# Varying a nanobody against an anti-sigma factor antagonist

A tyrosine sits on a loop of our target, an anti-sigma factor antagonist from Bacillota, just past two acidic residues and an isoleucine. That loop, a second loop and nearby helices form the site facing our 119-residue nanobody.

Target sequence: MSLEVSKKYQEEQNVWIIKPVGEVDIYTSEEFKTLLVQSIEEKKSDLIVDGENLDYIDSTGLGVLISALKKAKEYEKSISIINIKPSIKKLFELTSLNKVFTIKE

Starting nanobody: EVQLVESGGGLVQAGGSLRLSCAASGFTSSFYPMYWYRQAPGKQRVVVASINVLGKTKFSNSVKGRFTISRDNAKNTVYLQMNSLKPEDTAVYYCARPTIEAAELIIHWGQGTQVTVSS

Backbone model:
Amino acid sequence: MSLEVSKKYQEEQNVWIIKPVGEVDIYTSEEFKTLLVQSIEEKKSDLIVDGENLDYIDSTGLGVLISALKKAKEYEKSISIINIKPSIKKLFELTSLNKVFTIKE
Amino acid sequence: EVQLVESGGGLVQAGGSLRLSCAASGFTSSFYPMYWYRQAPGKQRVVVASINVLGKTKFSNSVKGRFTISRDNAKNTVYLQMNSLKPEDTAVYYCARPTIEAAELIIHWGQGTQVTVSS
């Protein structure tokens, strides 16, 4: 089981671009949560999760995104989700998180 | 109403096998990732096996190679096959369904089934 994450801060927009590669599930979610929360705290920034290489995410991984969003809202920032597979987009819809996160294809 | 009912636990000698069942009701279990956790005496509850919605299985290092997890969709049931059991596997085993409700992570638990492995 593995998750690799690359991240890049875009200073002009004050946004982190976070690109997870692999799977976010119970086995990787704590690492992912720590990374997202620390990134937001470091720059007090918006965050974009680029799902181009995100193969899988489940309820525990969605819980990580919710926790990160709560942290971002402490600084009046938000989280956007881009490039996710249709199956993952459906998971956001089934959980109504498509009303909480900004999701772009 | 979401319910998870575990069964199949018991006393077994080291080296033996048990098959645990998690009968689900109130939802279609194949649409969710399903997990087996265990809690040894005095320890926190930890994941040991999972099966995701695509049917992919994963295991903690302590049980990898000895445990397998499967589904029977006709019975809405998830199984944990435990082989080569060790005294260290003694625990209450729980079936779990993590889900998002009202933008919160909620874990639905079963009542648990005791597994005791004697040396």

Numbering runs sequentially along each chain, with no antibody scheme, which makes that tyrosine the target's Tyr27. Every verdict on binding here is computed from predicted structures, and nothing is measured. Each mutant is built on, and compared with, the best design so far, called the parent.

## Lysine 58 to glutamate

The binder's Lys58, in CDR2, forms salt bridges with target Glu23 and Asp25, rests against Met1 and Tyr27, and makes a backbone hydrogen bond to Tyr27. Does glutamate here give the target a stronger partner?

No, the prediction is a weaker one, with no reliable bound structure. A negative charge beside two carboxylates probably turns attraction into repulsion.

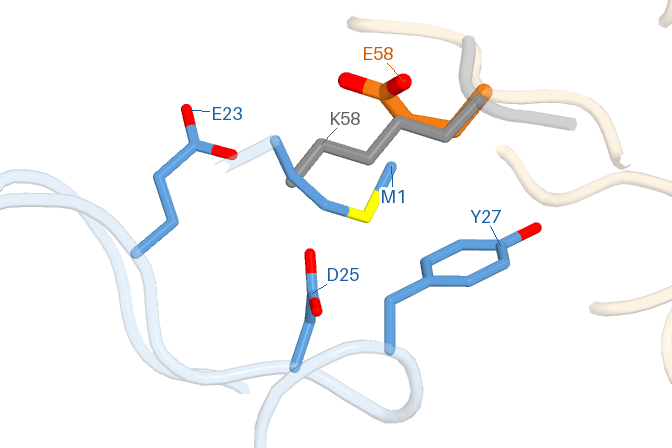
Lysine 58 (gray) to glutamate (orange), with target Met1, Glu23, Asp25 and Tyr27 in blue. Throughout, dashed lines are the polar contacts of just the one model drawn; the description keeps to bonds found in a majority of the models.

## Lysine 58 to serine

Serine replaces the same salt-bridging lysine with a small, uncharged side chain. Does that raise affinity, lower it or leave it alone?

It lowers predicted affinity, and the pose is uncertain. Serine brings no repulsion, so losing lysine's charge and reach seems costly in itself.

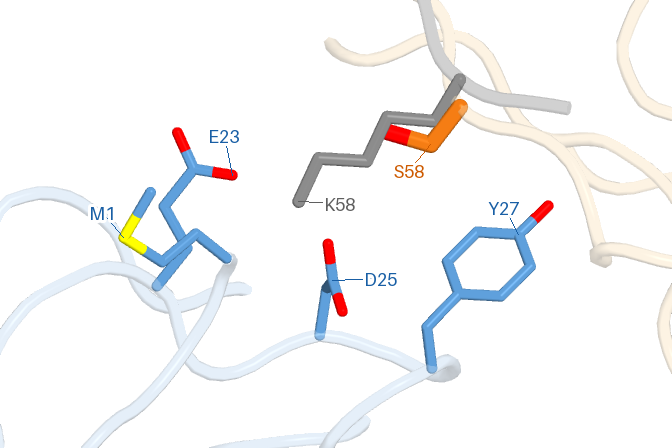
Lysine 58 to serine, with target Met1, Glu23, Asp25 and Tyr27.

## Asparagine 52 to methionine

Binder Asn52, in CDR2, lies against target Tyr56. Is binding enhanced by methionine?

No, predicted binding is diminished, and no dependable pose emerges. Methionine often suits aromatic neighbours, but may be too long for this space.

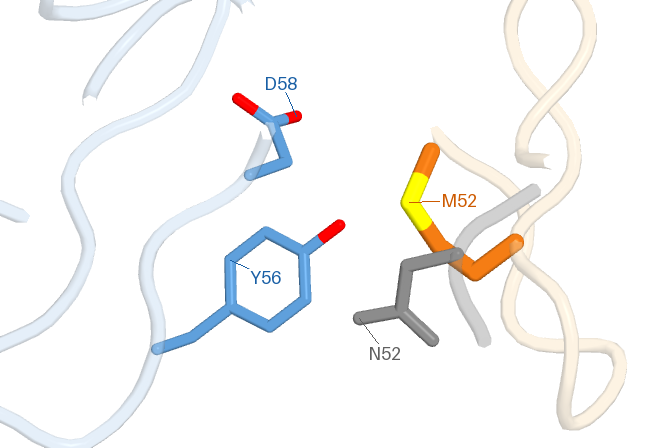
Asparagine 52 to methionine, with target Tyr56 and Asp58.

## Lysine 58 to tyrosine and isoleucine 100 to leucine

Binder Lys58 pairs with the acidic loop, while Ile100, in CDR3, nestles among the target's helical residues Ser59, Leu62, Ile66, Thr95 and Leu97. Do tyrosine and leucine, respectively, make a stronger partner?

No, the computed result is a far weaker one, with no trustworthy pose. This mutant alone cannot divide the blame between its substitutions.

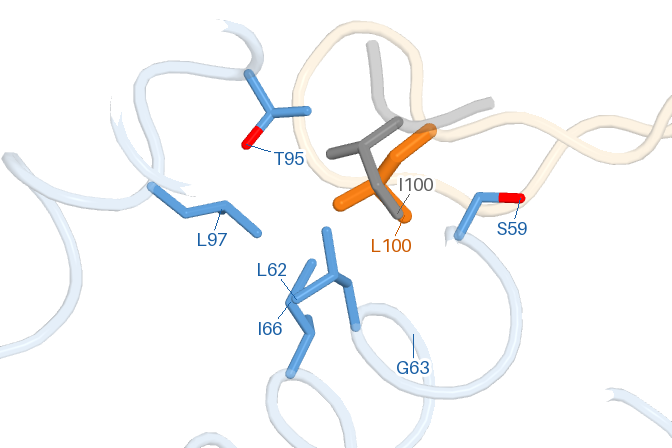
Isoleucine 100 to leucine, with target Ser59, Leu62, Ile66, Thr95 and Leu97.

## Alanine 103 to valine

Binder Ala103, in CDR3, only grazes target Ile66 and Leu97. Is valine helpful, harmful or neutral for affinity?

About neutral, by prediction, so the parent keeps alanine. Valine does settle against target Ile66, Leu97 and Val100, and these contacts don't explain why no gain follows.

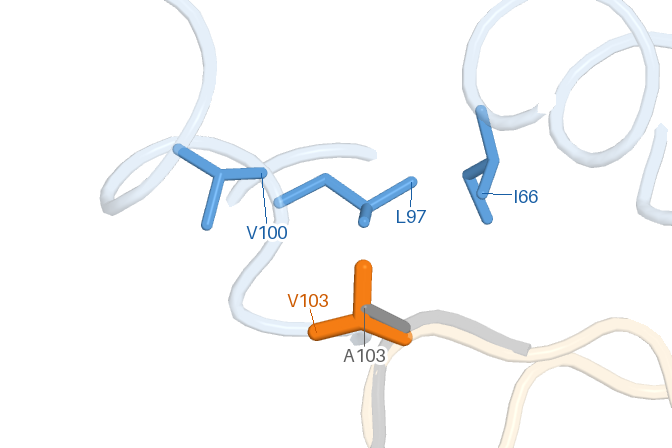
Alanine 103 to valine, with target Ile66, Leu97 and Val100.

## Isoleucine 100 to leucine

Here binder Ile100, lodged against the target's helices, changes on its own. Does leucine enhance binding?

No, predicted binding is greatly diminished, and the nanobody cannot be placed with confidence. Leucine is the same size but branches one carbon further out, so shape probably matters here. This substitution could by itself account for the earlier double mutant's fall.

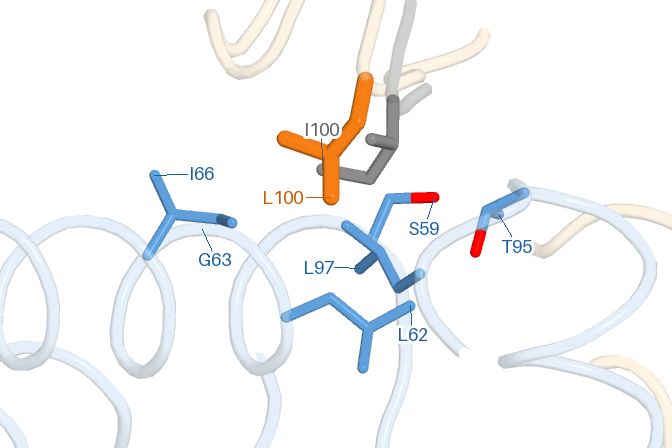
Isoleucine 100 to leucine, with target Ser59, Leu62, Ile66, Thr95 and Leu97.

## Leucine 54 to tyrosine

Binder Leu54, in CDR2, has no consistent contact with the target. Does tyrosine make a stronger partner?

Yes, a stronger one is predicted, and this mutant becomes the parent. Tyr54 lies against target Tyr56, probably because its larger aromatic side chain reaches a surface that leucine misses.

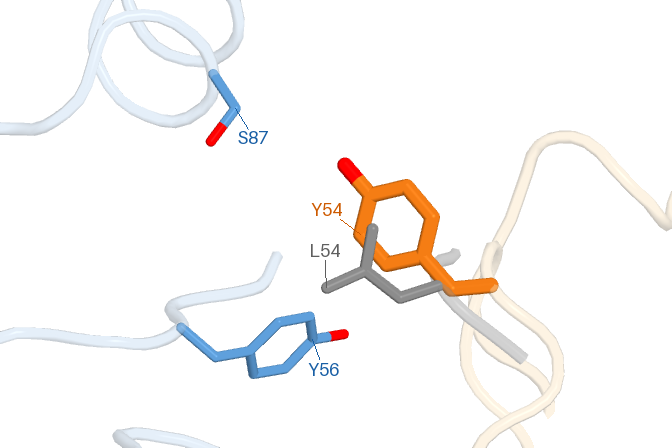
Leucine 54 to tyrosine, with target Tyr56 and Ser87.

## Phenylalanine 59 to leucine and alanine 103 to methionine

Binder Phe59, in CDR2, brushes target Tyr27, and binder Ala103 skims target Ile66, Leu97 and Val100. Do leucine at 59 and methionine at 103 raise, lower or preserve affinity?

They lower predicted affinity. Leu59 still only brushes Tyr27, while Met103 presses against target Ile66 and Val100. Elsewhere, binder Leu105 gains contact with target Thr60, but binder Ile100 loses target Leu97. Methionine may unsettle its neighbours, though neither substitution is tested alone.

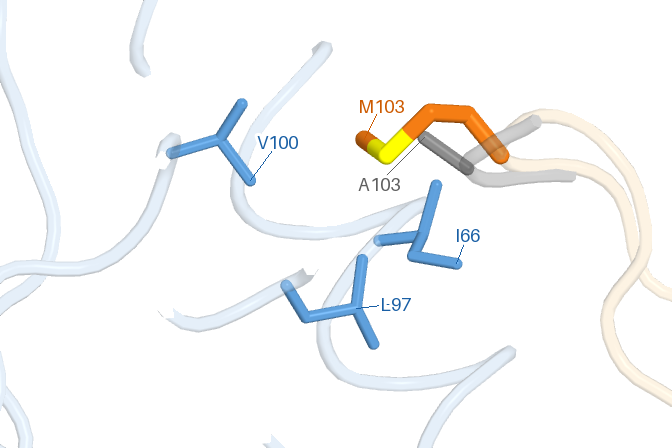
Alanine 103 to methionine, with target Ile66, Leu97 and Val100.

## Lysine 58 to isoleucine

In this parent, binder Lys58 still engages target Glu23, Asp25 and Tyr27. Is binding enhanced by isoleucine?

No, computed binding drops sharply, leaving no credible pose. A branched hydrocarbon cannot form salt bridges, and may shield the acids from water without offering them a partner.

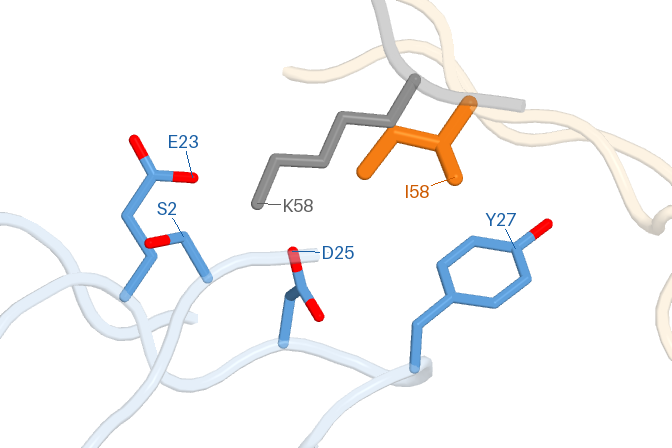
Lysine 58 to isoleucine, with target Ser2, Glu23, Asp25 and Tyr27.

## Proline 33 to lysine

Binder Pro33, in CDR1, sits against target Asp58. Does lysine give the target a stronger partner?

No, a far weaker one is expected, and its placement is unresolved. An opposite charge helps only if it fits, and proline's compact, rigid ring may be what this spot accommodates.

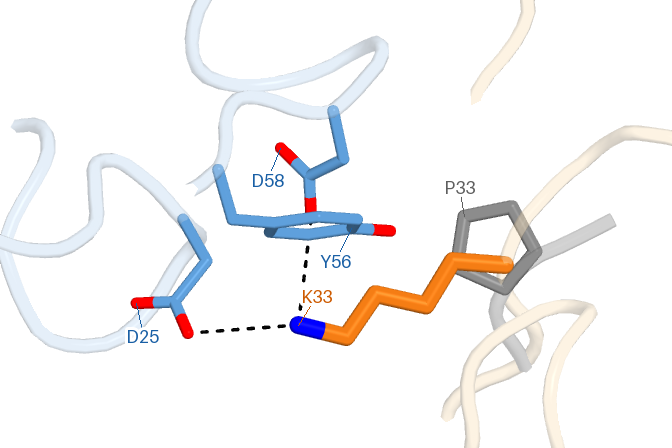
Proline 33 to lysine, with target Asp25, Tyr56 and Asp58.

## Leucine 105 to glutamine

Binder Leu105, in CDR3, leans on target Ser59. Is glutamine favorable, unfavorable or neutral for affinity?

Strongly unfavorable in the prediction, with no settled pose. Although serine is polar, leucine may cover the helix or support CDR3 in a way that an amide cannot.

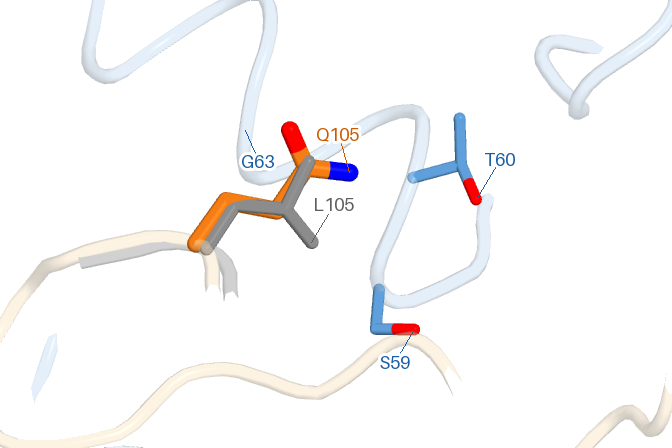
Leucine 105 to glutamine, with target Ser59, Thr60 and Gly63.

## Threonine 99 to serine

Binder Thr99, in CDR3, hardly reaches target Ser59. Does serine enhance binding?

No, predicted binding is essentially unaltered, and the parent stays. Serine makes the same glancing contact, suggesting that threonine's methyl group contributes little.

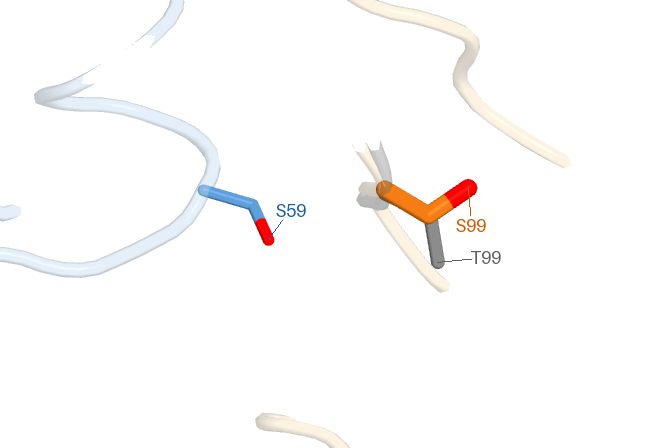
Threonine 99 to serine, with target Ser59.

## Tyrosine 35 to lysine

Binder Tyr35, in CDR1, rests on target Ile26 and hydrogen-bonds to target Asp58. Does lysine make a stronger partner?

No, it is modelled as far weaker, without a reliable pose. Lysine could in principle pair with the aspartate, but probably cannot replace the ring's broad surface against Ile26.

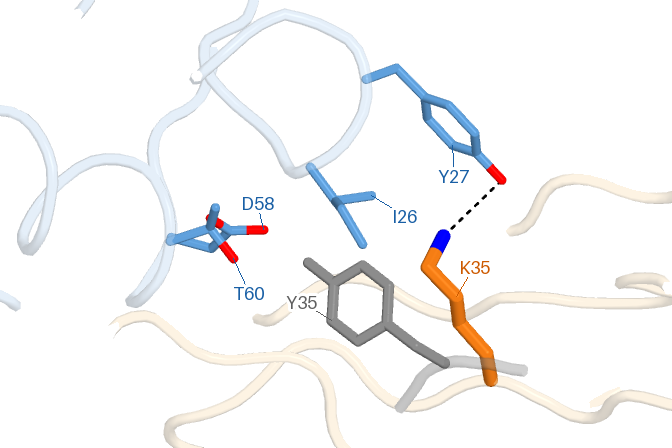
Tyrosine 35 to lysine, with target Ile26, Tyr27, Asp58 and Thr60.

## Isoleucine 100 to leucine, alongside Tyr54

Binder Ile100, the contact with the target's helices, again becomes leucine, now in the parent carrying Tyr54. Does affinity rise, fall or hold?

Predicted affinity falls steeply, and the pose is again uncertain. The added CDR2 contact apparently cannot make up for a poor fit in CDR3.

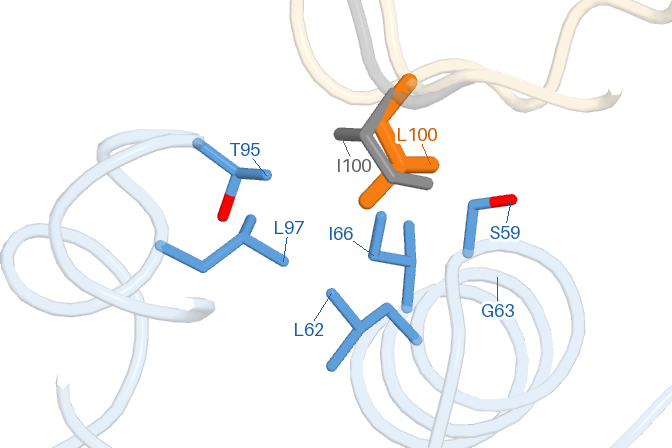
Isoleucine 100 to leucine, with target Ser59, Leu62, Ile66, Thr95 and Leu97.

## Valine 53 to methionine and threonine 99 to valine

Binder Val53, in CDR2, makes no lasting target contact, and binder Thr99 just grazes target Ser59. Is binding enhanced by methionine at 53 with valine at 99?

Yes, predicted binding is enhanced, and both pass into the new parent. Met53 reaches target Tyr56, while Val99 still only grazes Ser59. A flexible, sulfur-bearing side chain against the ring is a plausible reason, but the gain can only be credited to the pair.

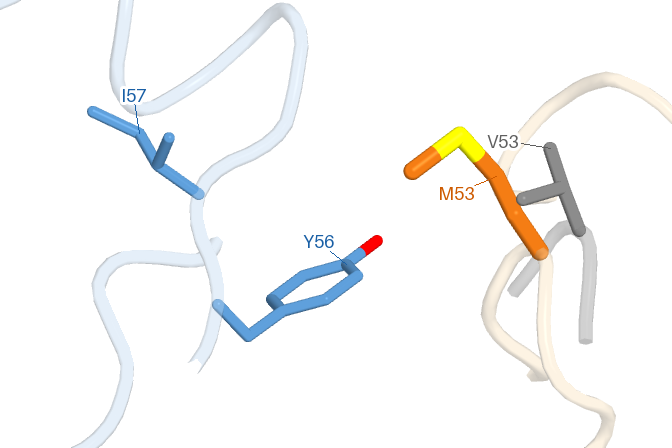
Valine 53 to methionine, with target Tyr56 and Ile57.

## Glutamate 104 to leucine

Binder Glu104, in CDR3, forms a salt bridge with target Lys70. Does leucine make a stronger partner?

No, a weaker one is predicted. Leucine merely skims target Ile66 and Lys70, and binder Met53 gains contact with target Asp58. Neither seems to repay the lost charge pair.

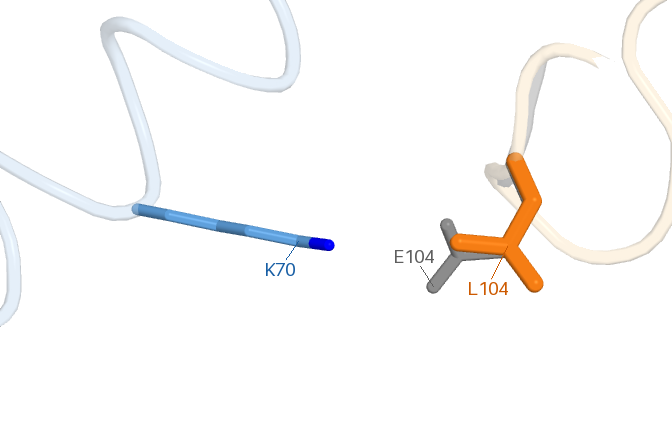
Glutamate 104 to leucine, with target Lys70.

## Proline 98 to tryptophan

Binder Pro98, in CDR3, hydrogen-bonds through its backbone to target Ser59. Does tryptophan increase affinity, reduce it or make no difference?

It greatly increases predicted affinity, and the substitution is kept. Trp98 lies against target Thr60, while the backbone bond goes, as does the hydrogen bond from binder Tyr35 to target Asp58. The large indole may fill spare room, or removing proline may relax the loop, but the contacts alone don't explain so large a gain.

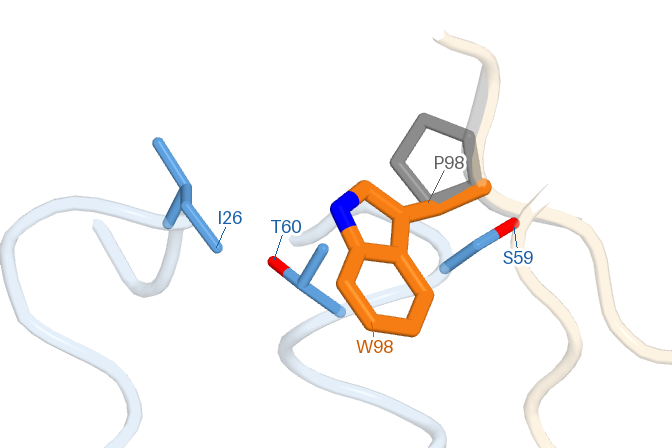
Proline 98 to tryptophan, with target Ile26, Ser59 and Thr60.

## The best design

The best design carries valine 53 to methionine, leucine 54 to tyrosine, proline 98 to tryptophan and threonine 99 to valine. It is predicted to bind far better than the start, with a confidently modelled interface.

Final nanobody: EVQLVESGGGLVQAGGSLRLSCAASGFTSSFYPMYWYRQAPGKQRVVVASINMYGKTKFSNSVKGRFTISRDNAKNTVYLQMNSLKPEDTAVYYCARWVIEAAELIIHWGQGTQVTVSS

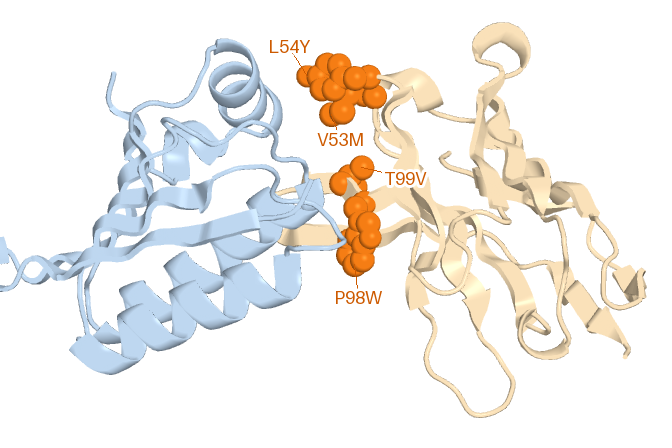
The final complex, with the target pale blue, the binder pale orange and side chains that differ from the start as orange spheres.

## What this target wants

At the acidic loop, the predictions favor a long, positive side chain. Binder Lys58 pairs with target Glu23 and Asp25 and outperforms acidic, small polar and hydrophobic replacements. Nearby, binder Lys56 and Ser50 meet target Glu23 and Tyr27 respectively, though neither is varied.

Along the helices, they favor hydrophobic side chains of particular shapes: isoleucine at binder position 100, leucine at 105 and bulky tryptophan at 98. Around target Tyr56, they favor binder Asn52 and aromatic Tyr54, with Met53 supported only in company with Val99. In CDR1, they favor compact Pro33 against target Asp58 and the Tyr35 ring against target Ile26.

Small substitutions at binder positions 99 and 103 appear tolerated. The predictions argue against leucine at 100, methionine at 52, glutamine at 105, and lysine at 33 or 35 despite the nearby aspartate. They also prefer glutamate to leucine at 104, although its salt bridge is not among the final design's contacts.